# Designing a minibinder against a Roadblock/LAMTOR2 domain-containing protein

The target sequence, from a Roadblock/LAMTOR2 domain-containing protein: MKITLVTDGGLAATVLADLPPQVLDTDTLPDGAAAEMHRLVSAAARSVAEGTEEPSSLARDAMSYSITVEEGGHASVLVQSDTTMSAEFAALLRRLRQHTARQ

The starting design, an 82-residue minibinder: SNIIKEFIRLAFDGMGFFEEGRAEYFRDIRRYIKEHNLGTPEAKKEIRRLLKEAIKELKADPTTRPESIENLEETLKIVDAA

The predicted pose of the binder on its target:
């Protein structure tokens, strides 16, 4: 399973504009970590599907996150703002950042 | 240079954690500094510059959530102590 994170909005457009998107391939992870990422992706996808679409905050510090998940020839995109994201999306984002920081 | 910018990305992700996840975010910040050896004078100088520029920009905009400034200021303290 390939997971791609793109960060936008807030301060990202200034300091971070030239950084590549963060990519995690779960096939590079130990089995326990890969299974955790599959669970987190499923929980985040369900929470986004069940949530009501809310306008993004206009706060200067507000960040927007786009997570693309590719598996078995299928792709899906989850988009949330830091001001309105579900707890499940926040948990996925945090673990994804931890894994990509080690690459 | 990219490792310092990746650290700043982590800092900006974490500044939105006002309650839940805040302690974990700062634990992640400390771990990242240690794992990537960002406690050198050269790394600290560039990280401080970028964080101070971000804090200045946030303070100039009244739409900024004050807790985001507090989180970046705490990150700056962690970097200084590294």
């Amino acid at each position: 399973m390939k997971i791609t994170l793109v960060t936008d909005g807030g301060l990202a457009a200034t300091v971070l504009a030239d950084l590549p998107p963060q990519v995690l391939d779960t096939d590079t992870l130990p089995d326990g970590a890969a299974a955790e990422m599959h669970r987190l992706v499923s929980a985040a996808a369900r929470s986004v599907a069940e949530g009501t679409e809310e306008p993004s905050s206009l706060a200067r510090d507000a960040m927007s996150y786009s997570i693309t998940v590719e598996e078995g020839g299928h792709a899906s995109v989850l988009v949330q703002s830091d001001t309105t994201m579900s707890a499940e999306f926040a948990a996925l984002l945090r673990r994804l950042r931890q894994h990509t920081a080690r690459q | 240079s990219n490792i310092i910018k990746e650290f700043i990305r982590l800092a900006f992700d974490g500044m939105g954690f006002f309650e839940e996840g805040r302690a974990e975010y700062f634990r992640d910040i400390r771990r990242y500094i240690k794992e990537h050896n960002l406690g050198t004078p050269e790394a600290k100088k560039e990280i401080r510059r970028l964080l101070k520029e971000a804090i200045k920009e946030l303070k100039a905009d009244p739409t900024t959530r004050p807790e985001s400034i507090e989180n970046l200021e705490e990150t700056l303290k962690i970097v200084d102590a590294a």

The site has three main parts. The binder's first helix lies across the target's hydrophobic L11, V15, L16 and L19, reaching the more polar Q22, Y65 and R97. Its second helix meets the target helix carrying R94, Q98, A101 and R102. Its third helix and the following loop face a charged target loop around R60 and D61.

All structures and outcomes here are computational predictions, not experimental measurements. Each trial modifies the incumbent, the best design so far, and is compared with it.

## Trial 1: L to F at position 58

Replacing L with F at position 58, in helix 3, leaves the ranking about the same. The binder's L58 rests against target L11, R60 and D61. The ring keeps these neighbors and adds G10, while binder F12 loses touch with target L16. There seems to be room for a larger hydrophobic group but no net reward, and L58 stays.

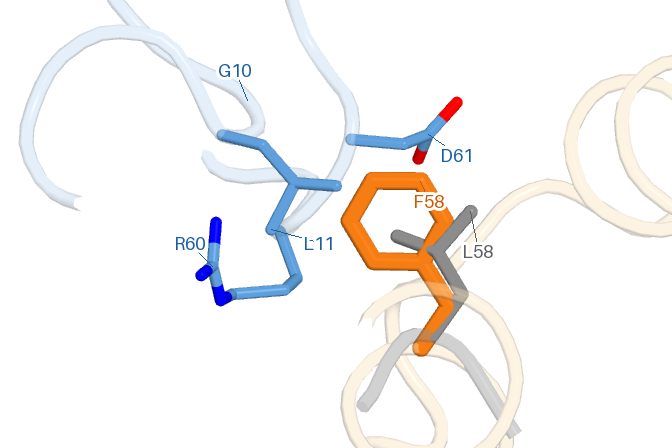
L to F at position 58, with the old side chain in gray, the new one in orange, and target G10, L11, R60 and D61 in blue. Throughout, dashed lines are the polar contacts of just the one model drawn; a bond that most other predictions lack is treated as absent in the text.

## Trial 2: R to H at position 31

The predicted effect of R to H at position 31, in helix 2, is neutral. The arginine sits near another positive charge, target R102, whereas histidine makes no consistent contact with the target. Removing a possible repulsion brings no evident benefit, so the incumbent stands.

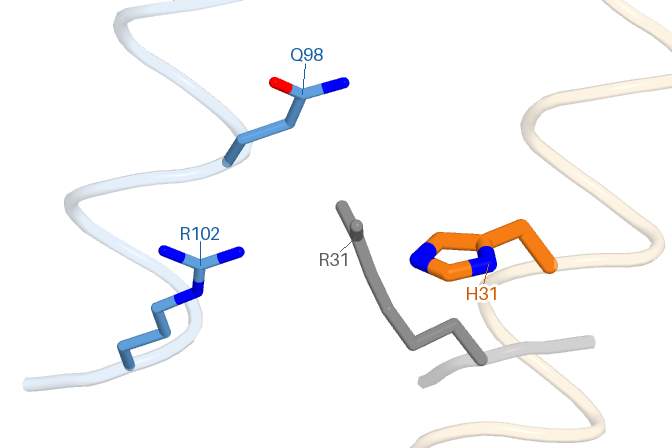
R to H at position 31, shown with target Q98 and R102.

## Trial 3: I to M at position 8

I to M at position 8, in helix 1, is favored by the calculation and enters the incumbent. Isoleucine touches target V15 and L16, while methionine touches only V15. Elsewhere, binder R9 is no longer close to the like charge of target R97. A flexible, unbranched side chain may let the helix settle more comfortably, but the contacts offer no clear explanation.

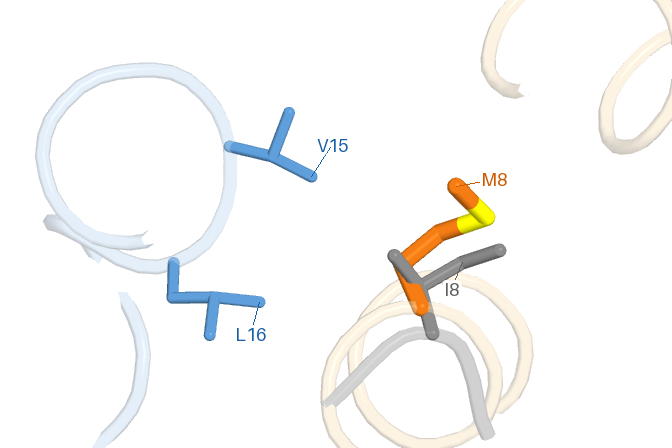
I to M at position 8, beside target V15 and L16.

## Trial 4: R to T at position 65

With R to T at position 65, in the loop after helix 3, the design ranks worse. The binder's R65 lies against target D61 and forms salt bridges with it and with D82. Threonine keeps the backbone hydrogen bond to target D61 and adds one from its side chain, but it is short and uncharged. Losing the salt bridges is the likely cost, although contacts also shift along helices 1 and 2.

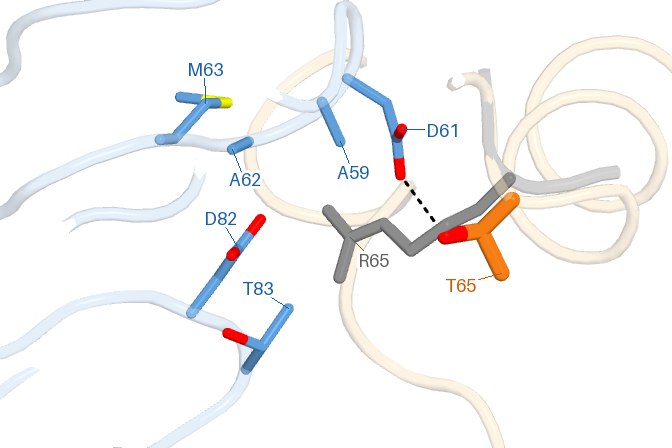
R to T at position 65, among target A59, D61, A62, M63, D82 and T83.

## Trial 5: L to Q at position 58

The calculation disfavors L to Q at position 58. Glutamine still meets target L11 and D61, but neither it nor binder E57 now packs against target R60. Since phenylalanine is tolerated here, the position appears to prefer a nonpolar side chain, perhaps because an amide is costly to bury without a hydrogen-bond partner.

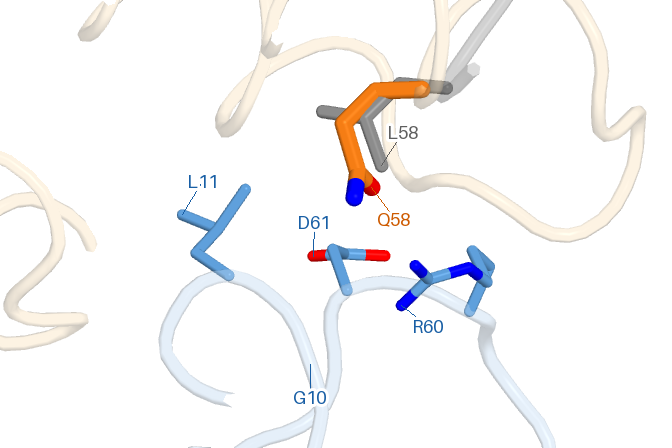
L to Q at position 58, with target G10, L11, R60 and D61.

## Trial 6: K to Y at position 5 and E to D at position 57

Together, K to Y at position 5 and E to D at position 57 have a positive predicted effect, and both are carried forward. In helix 1, tyrosine gives up lysine's salt bridge to target D18 but stays against L19, a reasonable partner for an aromatic ring. In helix 3, the shorter aspartate preserves the salt bridge to target R60 while its packing shifts from R60 to L11. Binder Y32 also gains contact with target A101, and binder M8 leaves target V15. Neither replacement can be credited alone.

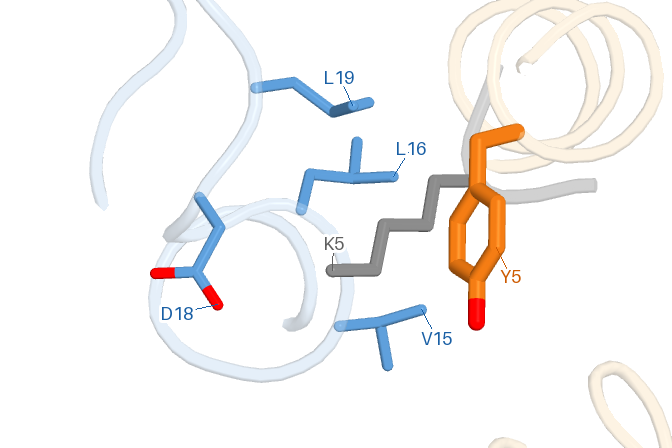
K to Y at position 5, near target V15, L16, D18 and L19.

## Trial 7: F to Y at position 12 and R to V at position 65

Combining F to Y at position 12 with R to V at position 65 ranks far worse. The variant cannot be placed reliably on the target, so its contacts are unknown. In the incumbent, F12 of helix 1 nestles against target L11, V15 and L16, where an added hydroxyl could be unwelcome. Valine, meanwhile, cannot reproduce arginine's salt bridges to target D61 and D82. Either replacement, or both, could be responsible.

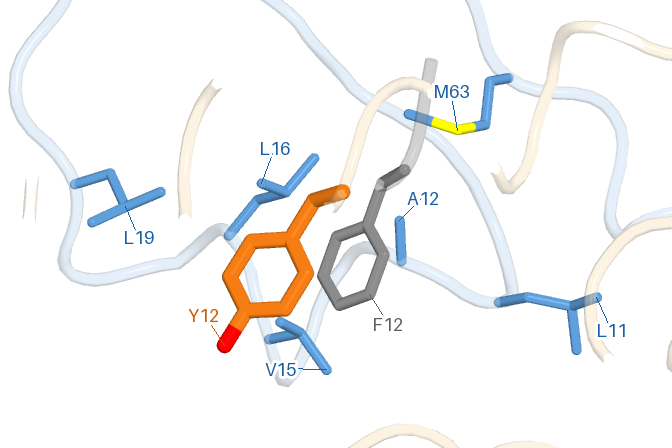
F to Y at position 12, shown with target L11, A12, V15, L16, L19 and M63.

## Trial 8: D to L at position 13 and F to L at position 17

D to L at position 13 and F to L at position 17 jointly make little difference to the ranking, and neither is kept. The binder's D13, in helix 1, hydrogen-bonds to target Y65 and pairs with the charge of R97. Leucine instead lies against target L5, Y65, L93 and R97, with a backbone hydrogen bond to R97. In the following loop, position 17 moves from target A90 to M85 and L93. New hydrophobic contact may offset the lost polar bonds, though the two effects cannot be separated.

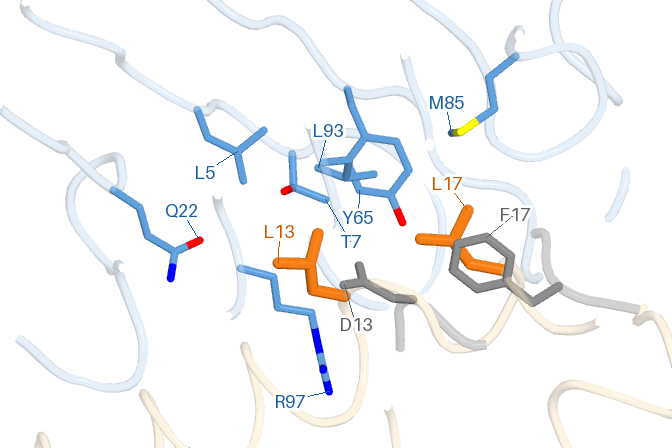
D to L at position 13 and F to L at position 17, with target L5, T7, Q22, Y65, M85, L93 and R97.

## Trial 9: D to E at position 28

For D to E at position 28, in helix 2, the predicted effect is negative. Aspartate forms a salt bridge with target R94, while glutamate instead touches and hydrogen-bonds to target Q98. The charge is identical, which suggests that the extra methylene carries the carboxylate away from a more useful partner.

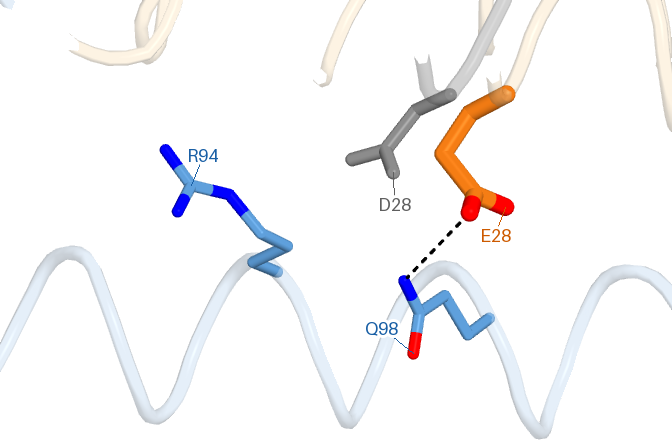
D to E at position 28, beside target R94 and Q98.

## Trial 10: M to Y at position 15 and R to Y at position 31

The calculation is indifferent to M to Y at position 15 paired with R to Y at position 31, so the incumbent holds. The binder's M15, in helix 1, rests on target M63, while the tyrosine only grazes M85, A90, L93 and R94. Position 31 exchanges a glancing contact with target Q98 for one with R102. Neither ring appears to find a snug fit.

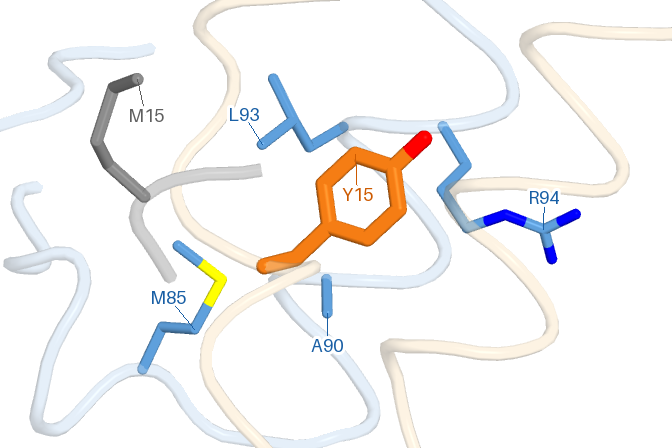
M to Y at position 15, with the old binder laid onto the new pose and target M85, A90, L93 and R94 drawn.

## Trial 11: D to R at position 13

D to R at position 13 is disfavored by the calculation. Aspartate's salt bridge with target R97 gives way to positive charges side by side. The new residue packs against R97 and makes backbone hydrogen bonds to it and to target Y65, but repulsion probably outweighs these. Binder D57 also loses contact with target L11.

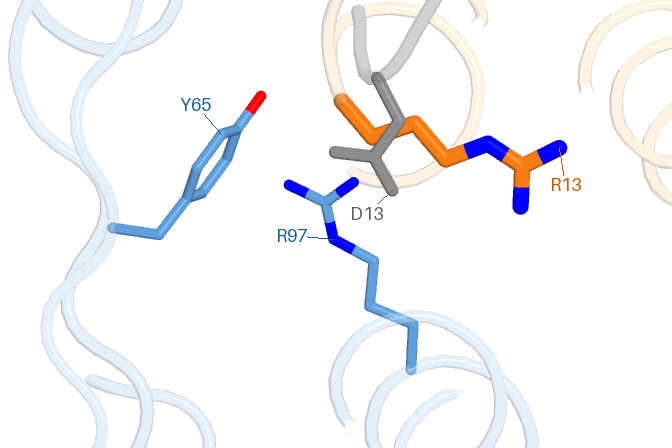
D to R at position 13, next to target Y65 and R97.

## Trial 12: T to N at position 64

The design with T to N at loop position 64 ranks worse. Both residues touch target D61, and asparagine adds a hydrogen bond to its backbone. The cost may lie nearby: binder A54 and D57 lose contact with target L11, and target R60 switches its salt bridge from binder D57 to the binder's own D61. A local gain can come with a disturbance to the neighboring helix.

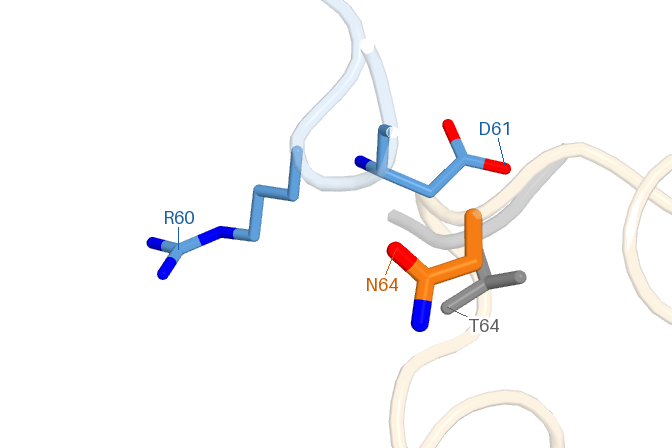
T to N at position 64, with target R60 and D61.

## Trial 13: R to Q at position 9 and M to N at position 15

R to Q at position 9 and M to N at position 15, both in helix 1, have a negative predicted effect. Glutamine stays against target L16 and L19, touches R97 and hydrogen-bonds to Q22, but lacks arginine's bond to the backbone of P20. Asparagine retains methionine's contact with target M63 and adds hydrogen bonds to target D82 and the backbone of target D61. Binder D57 again leaves target L11. The new bonds may not repay what is lost, but the cost cannot be assigned to one replacement.

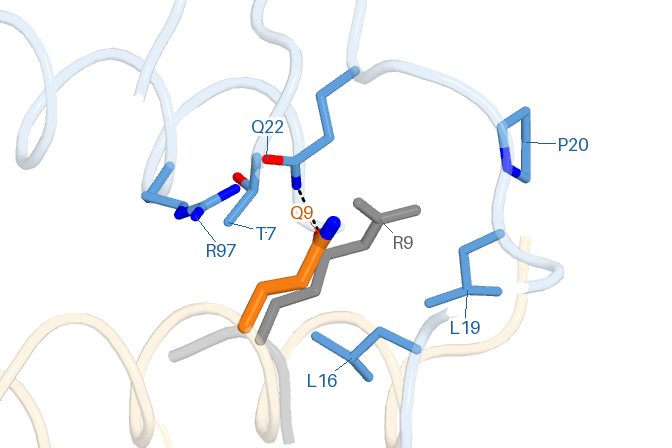
R to Q at position 9, among target T7, L16, L19, P20, Q22 and R97.

## Trial 14: N to W at position 2

The calculation disfavors N to W at position 2, near the start of helix 1. Asparagine only brushes target L19, whereas tryptophan lies against L19 and P20. Farther away, binder E24 stops packing against target R94, and binder T63 against target A59. The bulky ring may shift the whole binder, gaining contact at one edge at the expense of others.

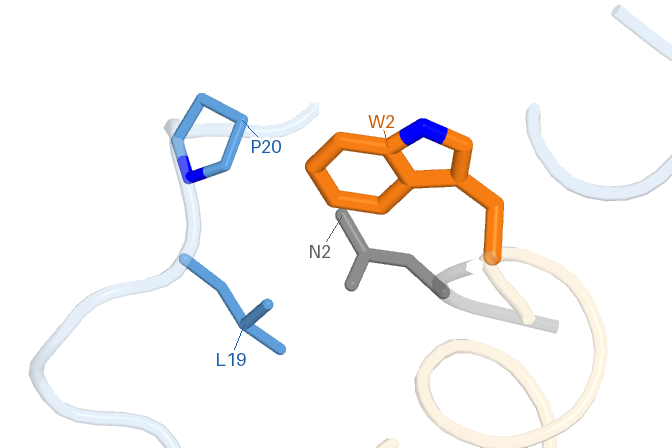
N to W at position 2, beside target L19 and P20.

## Trial 15: D to Q at position 13

With D to Q at position 13, the design ranks far better and becomes the incumbent. Glutamine gives up the salt bridge to target R97 but hydrogen-bonds to T7, Q22 and R97. It also packs against target Y65 and R97 and makes a backbone hydrogen bond to Y65. Nearby, binder L10 engages target R97, and binder Y5 reaches target V15.

A neutral amide can both donate and accept hydrogen bonds, which probably suits this polar cluster. Aspartate has less reach, leucine's side chain cannot make such bonds, and arginine brings a competing charge.

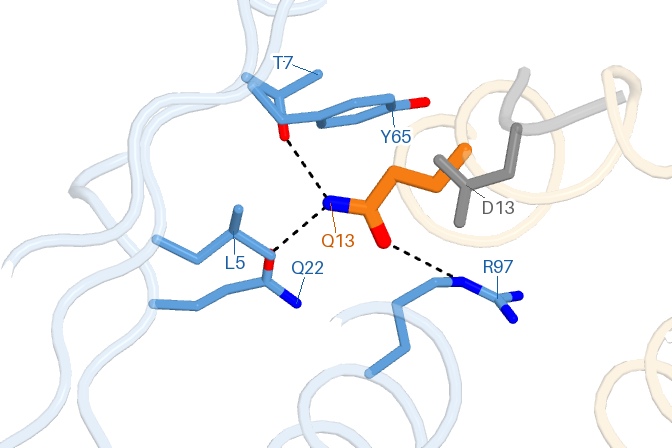
D to Q at position 13, with target L5, T7, Q22, Y65 and R97.

## Trial 16: R to E at position 65

The predicted effect of R to E at position 65 is strongly negative, and the replacement is dropped. No dependable model of the complex emerges. Glutamate would put a negative charge where arginine pairs with target D61 and D82, plausibly turning attraction into repulsion. That fits the milder penalty for uncharged threonine.

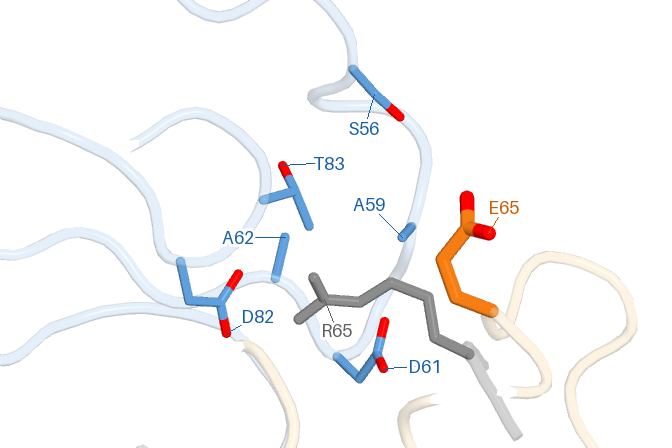
R to E at position 65, shown with target S56, A59, D61, A62, D82 and T83.

## The final design

The best design overall is the one from trial 15: SNIIYEFMRLAFQGMGFFEEGRAEYFRDIRRYIKEHNLGTPEAKKEIRRLLKEAIKDLKADPTTRPESIENLEETLKIVDAA

It ranks far better than the start and has a confidently predicted interface. It carries K to Y at position 5, I to M at position 8, D to Q at position 13 and E to D at position 57.

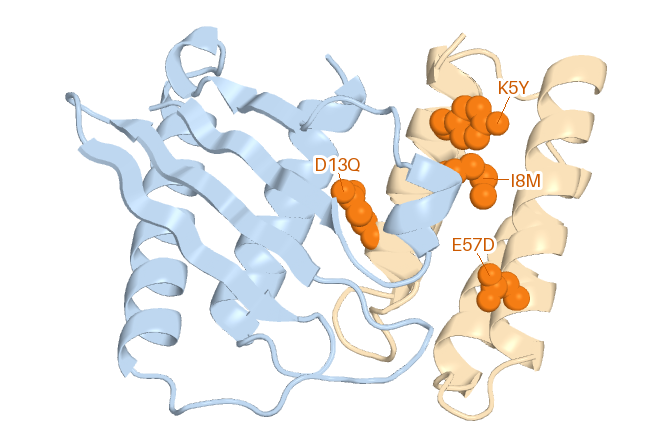
The final complex, with the target in pale blue, the binder in pale orange and the side chains that differ from the start as orange spheres.

## What this target wants from a binder

The predictions favor a first helix that covers the target's hydrophobic patch and satisfies the polar cluster beside it. The clearest preference is glutamine at binder position 13, reaching target T7, Q22 and R97. Methionine is preferred to isoleucine at position 8, while binder Y5 and D57 are supported only as a pair. Binder R9, F12 and M15 also carry the modelled interface, though none is tested alone.

At the target's charged loop, the calculation favors arginine at binder position 65, facing target D61 and D82, along with a hydrophobic residue at position 58 and threonine over asparagine at 64. Against the target's arginine-rich helix, it prefers the shorter acid, aspartate, at binder position 28.

The predictions argue against removing or reversing the charge at position 65, or placing a positive charge at 13, a polar amide at 58 or a bulky tryptophan at 2. An added contact is not enough on this surface, and has to be weighed against those it displaces.